Client: My target is a DUF4326 domain-containing protein from Acetobacter, possibly just one domain of it.

Its sequence is: MIEYRIEHNPIQVKDLPCRIQRRRVSGWKMPPNTISCCRPGRLGNPFVCESDPQVAVDAFRKLVTQNVGHFEISPGRLQFAKKTHPDTLSPDYGSWLREQAIPKIRTFNLACFCPLERPCHVDVLLELGKKSLIQDGLLIP

My starting minibinder, 65 residues long, is: QSAYDKMLASMSADEVLDRVQDMYFDELLGASKEEKIALLKEFRKKNPGIKKKAFDEAREWILAQ

Folding the sequences together gives this model.
Amino acid sequence: MIEYRIEHNPIQVKDLPCRIQRRRVSGWKMPPNTISCCRPGRLGNPFVCESDPQVAVDAFRKLVTQNVGHFEISPGRLQFAKKTHPDTLSPDYGSWLREQAIPKIRTFNLACFCPLERPCHVDVLLELGKKSLIQDGLLIP
Amino acid sequence: QSAYDKMLASMSADEVLDRVQDMYFDELLGASKEEKIALLKEFRKKNPGIKKKAFDEAREWILAQ
């Protein structure tokens, strides 16, 4: 859905948003057209699995793509991050993300501190953004 | 409060950026440069304890979005 002051022009596949690693080093600057998706923001991943980051990403995917699911939380496996946005734990979060947030962020690069070779919930957000562009007829091969 | 003021004074540019983005999530997306400047001025007014260097770095990133 186009909001009151956002115009969505079609974009080419080569211009699809990408994942950005935020760095804490002197001289590094955030690229233009980039949004942060770190905790405790609303786009942050509420899940952590230190032994296997993919487990936390899979849990995030389930959270945001399905109606509220049950998650088995235990030490050494899946845990809630200490700082999370309270909305990420709401039963309406997945619907809000897909229907309200994704249409607004689908043309922005998305940043987190995760190294690019590591699985990150931003990959899920980028996938949803691409699907949203396709659904709205805004992606040109 | 004194604890609140100490928290603001201790914020890094990364933390300031994340706080601005969370506070103004809906307003920032699709905002013009002028609208972003207005939101940043309001943020600065509401959070005067944040160090200038940290705020200026976060401001630069927001304006580059």

Where does it sit on the target?

Consultant: The site combines basic target residues, including R22, R24, K29 and K104, with a strand from T34 to S36 and hydrophobic surface at M30, L43, W96 and I105. The binder's second helix makes most of the contacts, helped by the following loop and the end of its fourth helix. All structures and binding outcomes here are computed, not measured.

Client: Is D to A at position 22 of the binder predicted to strengthen or weaken binding?

Consultant: It is predicted to weaken it greatly. Binder D22, in the second helix, hydrogen bonds to target H85. Alanine cannot make that side-chain bond, which may be why the variant has no reliable placement. The starting design remains the parent sequence, the one each step builds on.

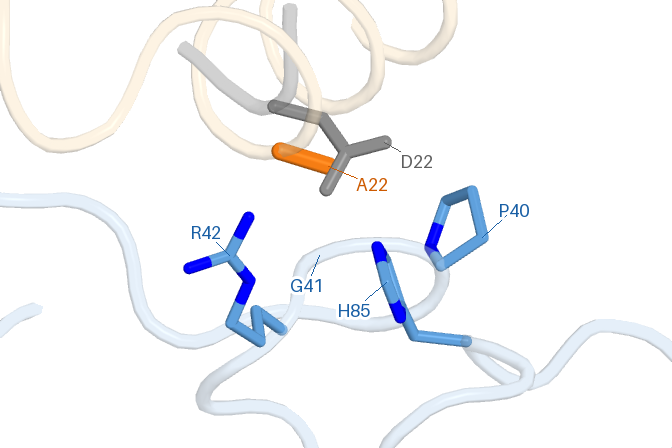
D to A at position 22, with the old side chain gray, the new one orange, and target P40, G41, R42 and H85 blue. In every panel, a dashed line is a polar contact in that particular model; some don't hold up in repeat predictions, and the text doesn't count them.

Client: How does F to I at position 25 compare with the parent sequence in affinity?

Consultant: It falls short in the prediction and is set aside. Binder F25, also in the second helix, rests against target R42, L43 and W96. With isoleucine, the docking is uncertain. A smaller, branched side chain probably covers this patch less well than a flat ring.

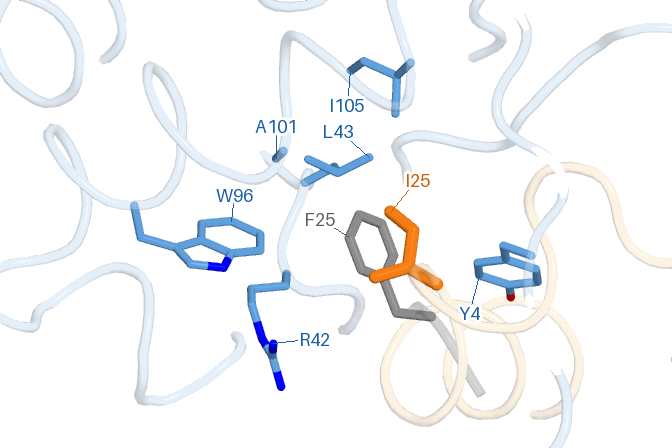
F to I at position 25, with target R42, L43, W96 and I105.

Client: Should I prioritize A to S at position 64 when choosing which binders to make?

Consultant: There is no particular reason to, as predicted binding is about the same. Binder A64, in the fourth helix, shares a backbone hydrogen bond with target N33, while serine makes no lasting contact. New contacts elsewhere, such as binder F25 against target I105, may offset the loss. Alanine stays.

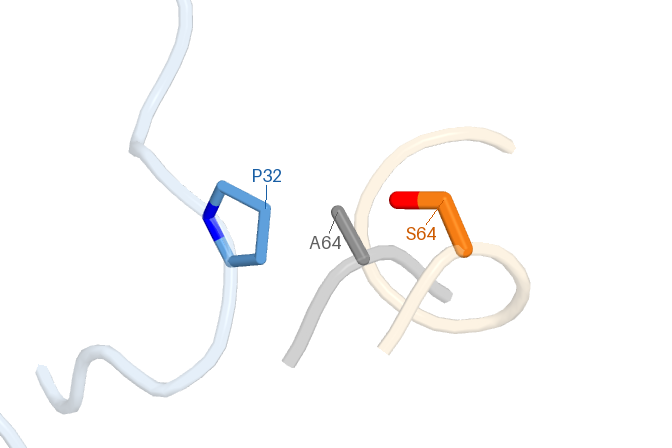
A to S at position 64, beside target P32.

Client: Is the binder improved by L to F at position 17?

Consultant: It appears so, with a large gain in predicted binding. Binder L17, in the second helix, only grazes target R22, whereas phenylalanine lies against target M30 and S36. The ring likely fills space that leucine leaves open. Elsewhere, binder D22 gains a hydrogen bond to the backbone of target R42, and binder F25 and W61 reach target I105 and K29, respectively. This mutation enters the parent sequence.

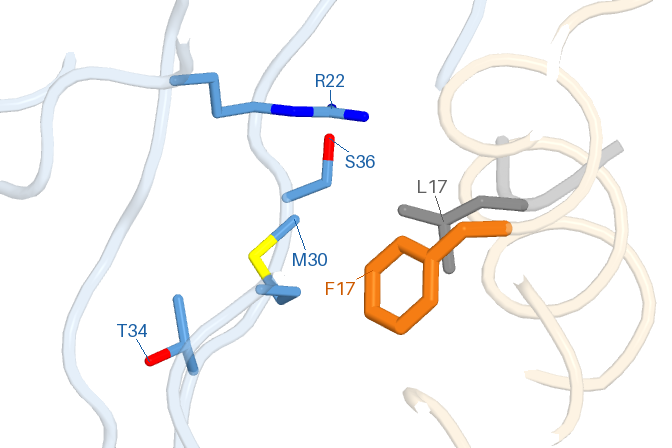
L to F at position 17, with target R22, M30, T34 and S36.

Client: Would Q to Y at position 21 strengthen or weaken binding?

Consultant: It is expected to weaken it sharply, so glutamine stays. From the second helix, binder Q21 fits against target I35 and S36 and hydrogen bonds to the S36 backbone. The tyrosine variant finds no convincing fit. Its rigid ring is probably too bulky where a slender amide meets the strand.

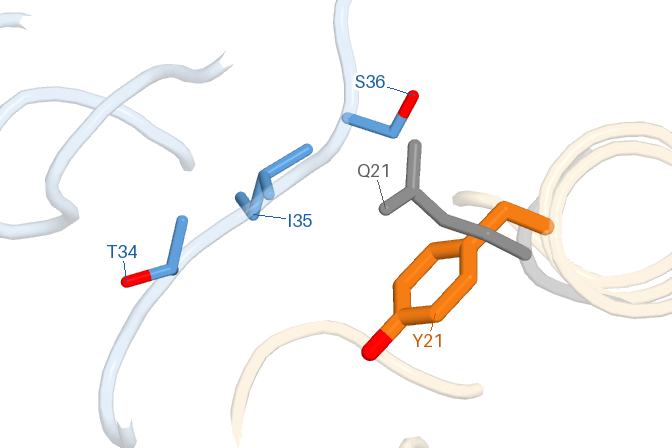
Q to Y at position 21, with target T34, I35 and S36.

Client: How does F to Y at position 25 measure up to the parent sequence?

Consultant: Its predicted affinity falls far short. In the parent sequence, binder F25 touches target L43 and I105, but with tyrosine the complex is poorly defined. The added hydroxyl may crowd the patch or be buried without a partner. Together with isoleucine, this suggests a preference for a plain aromatic ring, and F25 is kept.

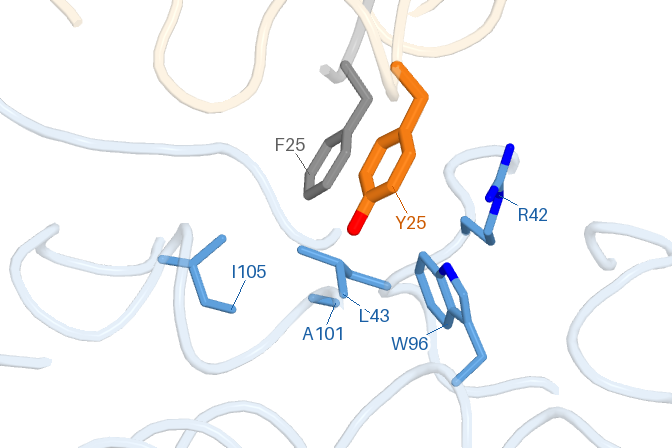
F to Y at position 25, with target R42, L43, W96, A101 and I105.

Client: Does D to N at position 22 deserve priority?

Consultant: No, modelled binding drops steeply. Binder D22 hydrogen bonds to the backbone of target R42, while asparagine merely brushes target P40, G41, R42 and H85. Binder F25 also loses target I105, and binder L29 trades target F108 for I105. Since the two side chains are similar in size, the carboxylate itself probably matters.

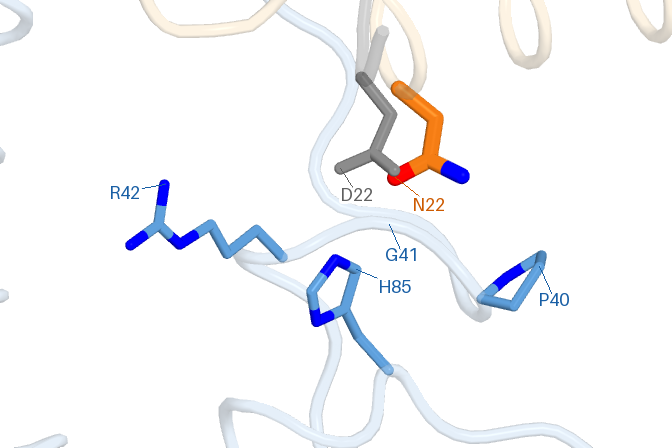
D to N at position 22, with target P40, G41, R42 and H85.

Client: Does L to R at position 29 improve the binder?

Consultant: Apparently not, as predicted binding is much worse. Binder L29, in the loop after the second helix, nestles among target I6, I35, K104 and F108. Arginine instead hydrogen bonds to the K104 backbone, and the binder shifts, picking up target K83 and P40 but losing contacts that include its D26 salt bridge to target K104. A positive charge likely suits this mostly hydrophobic spot poorly, especially beside a lysine. Leucine stays.

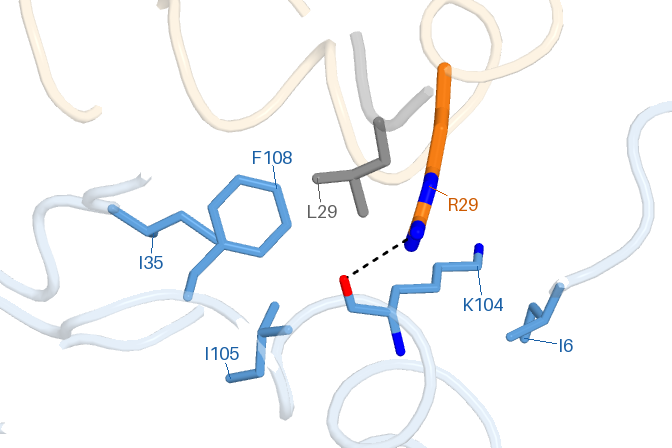
L to R at position 29, with target I6, I35, K104, I105 and F108.

Client: Is A to N at position 64 predicted to strengthen or weaken binding?

Consultant: It is predicted to strengthen it. In the current parent sequence, binder A64 only skims target P32. Asparagine settles against that proline and restores the backbone hydrogen bond with target N33, while binder D14 adds packing against target R22. Any backbone effect is presumably indirect: a side chain longer than alanine or serine may steady the helix end. This mutation is carried forward.

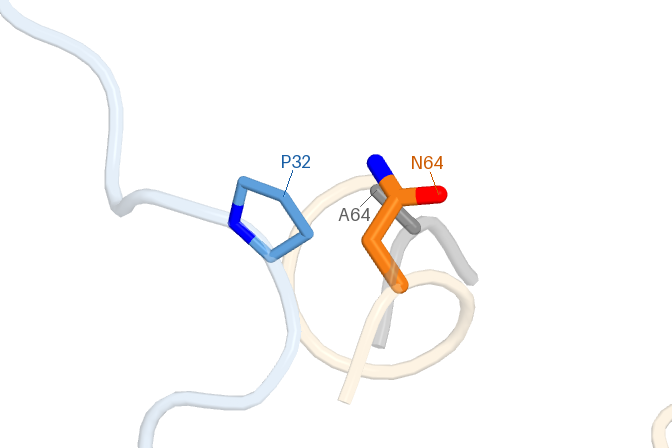
A to N at position 64, beside target P32.

Client: How does D to T at position 14 compare with this new parent sequence?

Consultant: It falls well below it in predicted affinity and is dropped. Binder D14, early in the second helix, holds target R22 through a salt bridge, packing and a backbone hydrogen bond. Threonine makes only glancing contact with target R22 and F113. Its short, branched side chain seems unable to keep the arginine engaged.

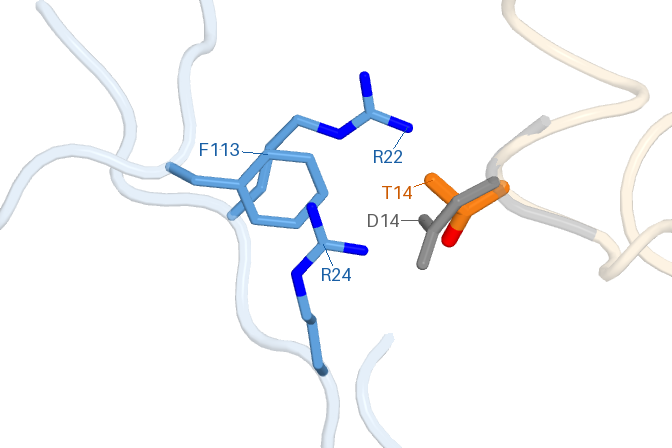
D to T at position 14, with target R22, R24 and F113.

Client: Should I prioritize D to H at position 18?

Consultant: No, computed binding falls heavily. Binder D18, in the second helix, forms a salt bridge with target R22 and a hydrogen bond with target S36. Histidine leaves the binder without a dependable position. A compact carboxylate can serve both partners, which a larger, mostly neutral ring probably cannot.

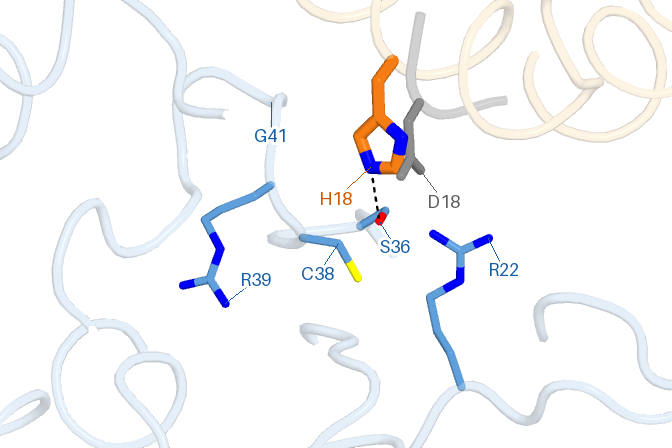
D to H at position 18, with target R22, S36, C38, R39 and G41.

Client: Is the binder improved by D to H at position 26?

Consultant: It appears not, as predicted binding hardly changes. Binder D26, in the second helix, forms a salt bridge with target K104. Histidine leans on target W96 instead, and binder D22 gains a hydrogen bond to target H85. The exchange looks roughly even, so that salt bridge seems replaceable. The parent sequence keeps D26.

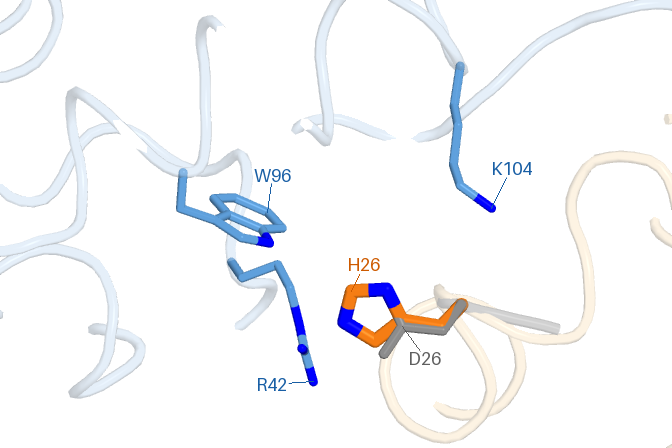
D to H at position 26, with target R42, W96 and K104.

Client: Would D to P at position 22 make binding stronger or weaker?

Consultant: Far weaker, by the prediction. Proline removes the carboxylate that bonds to the backbone of target R42, and no trustworthy complex emerges. It may also distort the helix, though alanine and asparagine suggest that losing aspartate is costly enough by itself. Binder D22 stays.

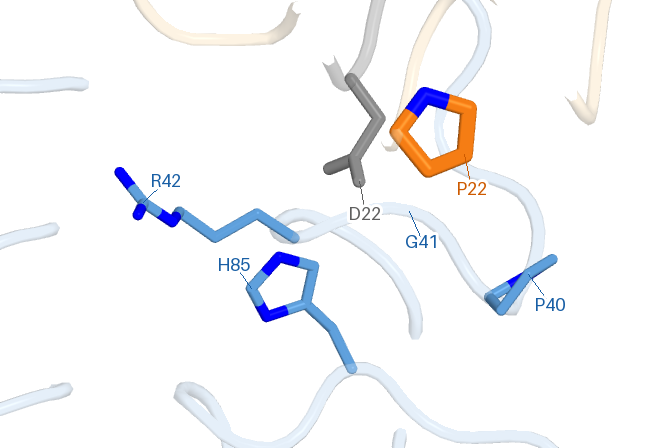
D to P at position 22, with target P40, G41, R42 and H85.

Client: How does going back, F to L at position 17, compare with the parent sequence?

Consultant: Its modelled affinity is much lower. The ring's packing against target M30 and S36 gives way to faint contact with target R22 and M30. Binder N64 also loses its backbone bond to target N33, and binder Q65 its packing against target I35. This step suggests that F17 helps seat the binder's far end too, and it is retained.

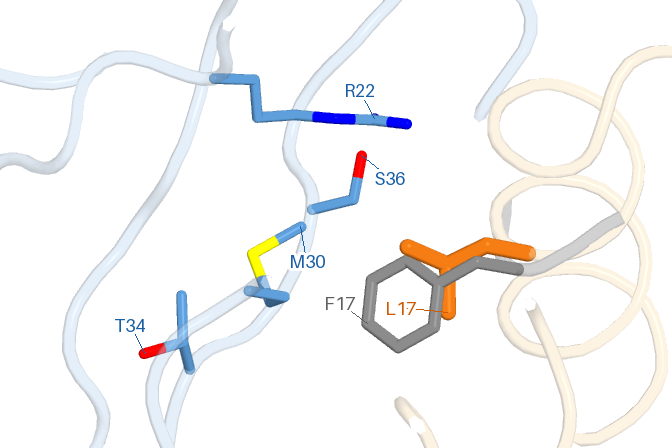
F to L at position 17, with target R22, M30, T34 and S36.

Client: Is Q to D at position 65 one to prioritize?

Consultant: No, expected binding falls a long way. Binder Q65, at the chain's end, hydrogen bonds to the backbone of target T34 and touches target I35. Aspartate holds no stable contact, perhaps because it is too short to reach and cannot donate a side-chain hydrogen bond. Binder F25 and W61 lose some packing as well.

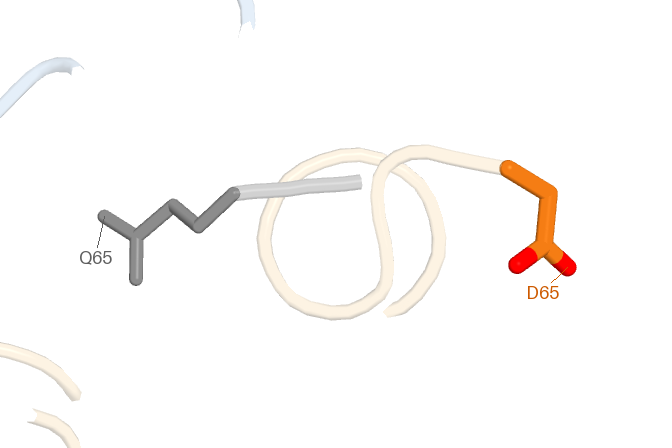
Q to D at position 65, with the old binder laid onto the new pose and no target residue near enough to draw.

Client: Does D to H at position 14 improve the binder?

Consultant: It appears so, since predicted binding rises. Histidine gives up the salt bridge to target R22 but keeps the packing and backbone hydrogen bond. It adds hydrogen bonds to R22 and the backbone of target R23, and lies against target W28 and F113. Binder W61 also reaches W28. Taken with threonine, this implies that close engagement matters more here than negative charge. H14 joins the parent sequence.

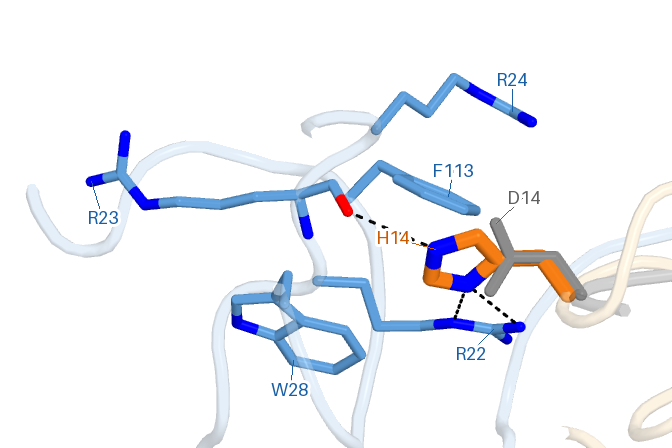
D to H at position 14, with target R22, R23, R24, W28 and F113.

Client: Is S to D at position 12 predicted to strengthen or weaken binding?

Consultant: Neither; predicted binding stays about the same. Binder S12, in the loop before the second helix, scarcely meets target R24. Aspartate forms a salt bridge with it, and binder H14 gains contact with it too. These additions do not explain the flat result, though exposed salt bridges often contribute little. Serine stays.

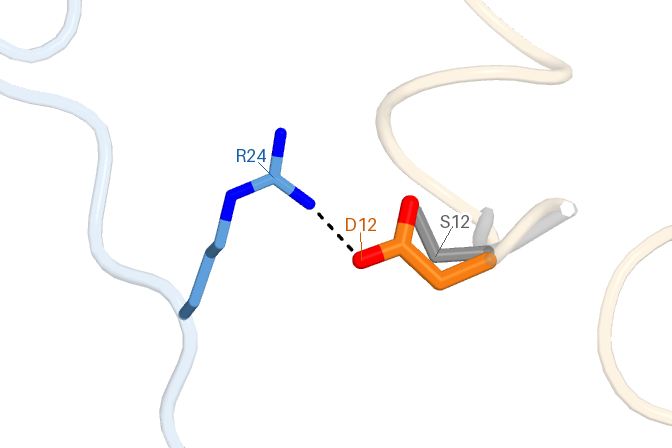
S to D at position 12, beside target R24.

Client: How does D to K at position 18 compare with the parent sequence?

Consultant: It falls far short in predicted affinity and is not kept. Lysine replaces the acid that links target R22 and S36, and the binder's placement becomes uncertain. Repulsion from R22 is plausible, and the histidine result also points to a need for aspartate's charge or compactness.

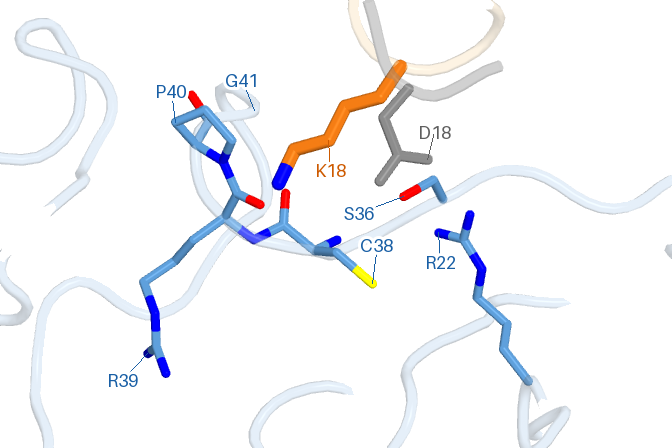
D to K at position 18, laid onto the earlier design's pose, with target R22, S36 and C38 through G41.

Client: Which design comes out best overall?

Consultant: The one with D to H at position 14, L to F at position 17 and A to N at position 64. Its predicted binding is far better than the starting design's, and its interface is modelled with confidence.

Its sequence is: QSAYDKMLASMSAHEVFDRVQDMYFDELLGASKEEKIALLKEFRKKNPGIKKKAFDEAREWILNQ

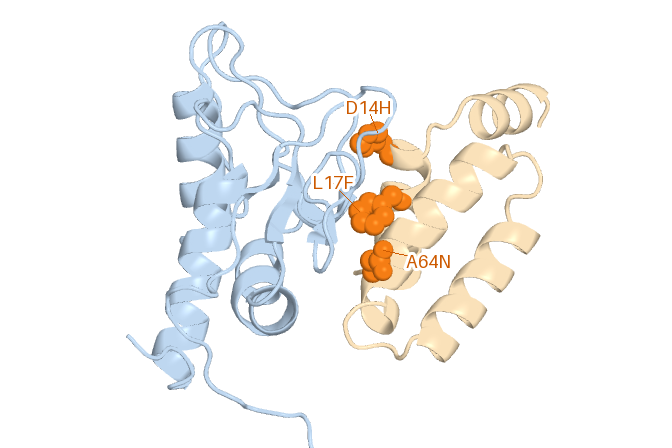
The whole final complex, with the target pale blue, the binder pale orange, and side chains that differ from the start as orange spheres.

Client: What does this target want from a binder?

Consultant: The predictions favor a second helix that mixes rings with closely fitted polar groups. They favor histidine at 14 against target R22, W28 and F113, phenylalanine at 17 against target M30 and S36, and phenylalanine at 25 near target R42 and I105. Between these, they prefer aspartate at 18 for target R22 and S36, glutamine at 21 for the target strand, and aspartate at 22 for target H85 or the R42 backbone.

Beyond that helix, they favor hydrophobic leucine at 29 and glutamine at 65, which bonds to the backbone of target T34. Asparagine is preferred at 64, although it is not among the final model's main contacts. Binder E60 and W61 meet the target around K29, but no step tests them. Positions 12 and 26 each tolerate the one mutation tried.

The predictions argue against replacing the acids at 18 and 22, and against threonine at 14, leucine at 17, tyrosine at 21, isoleucine or tyrosine at 25, arginine at 29 and aspartate at 65. Basic as the site is, they reward local fit more than extra negative charge.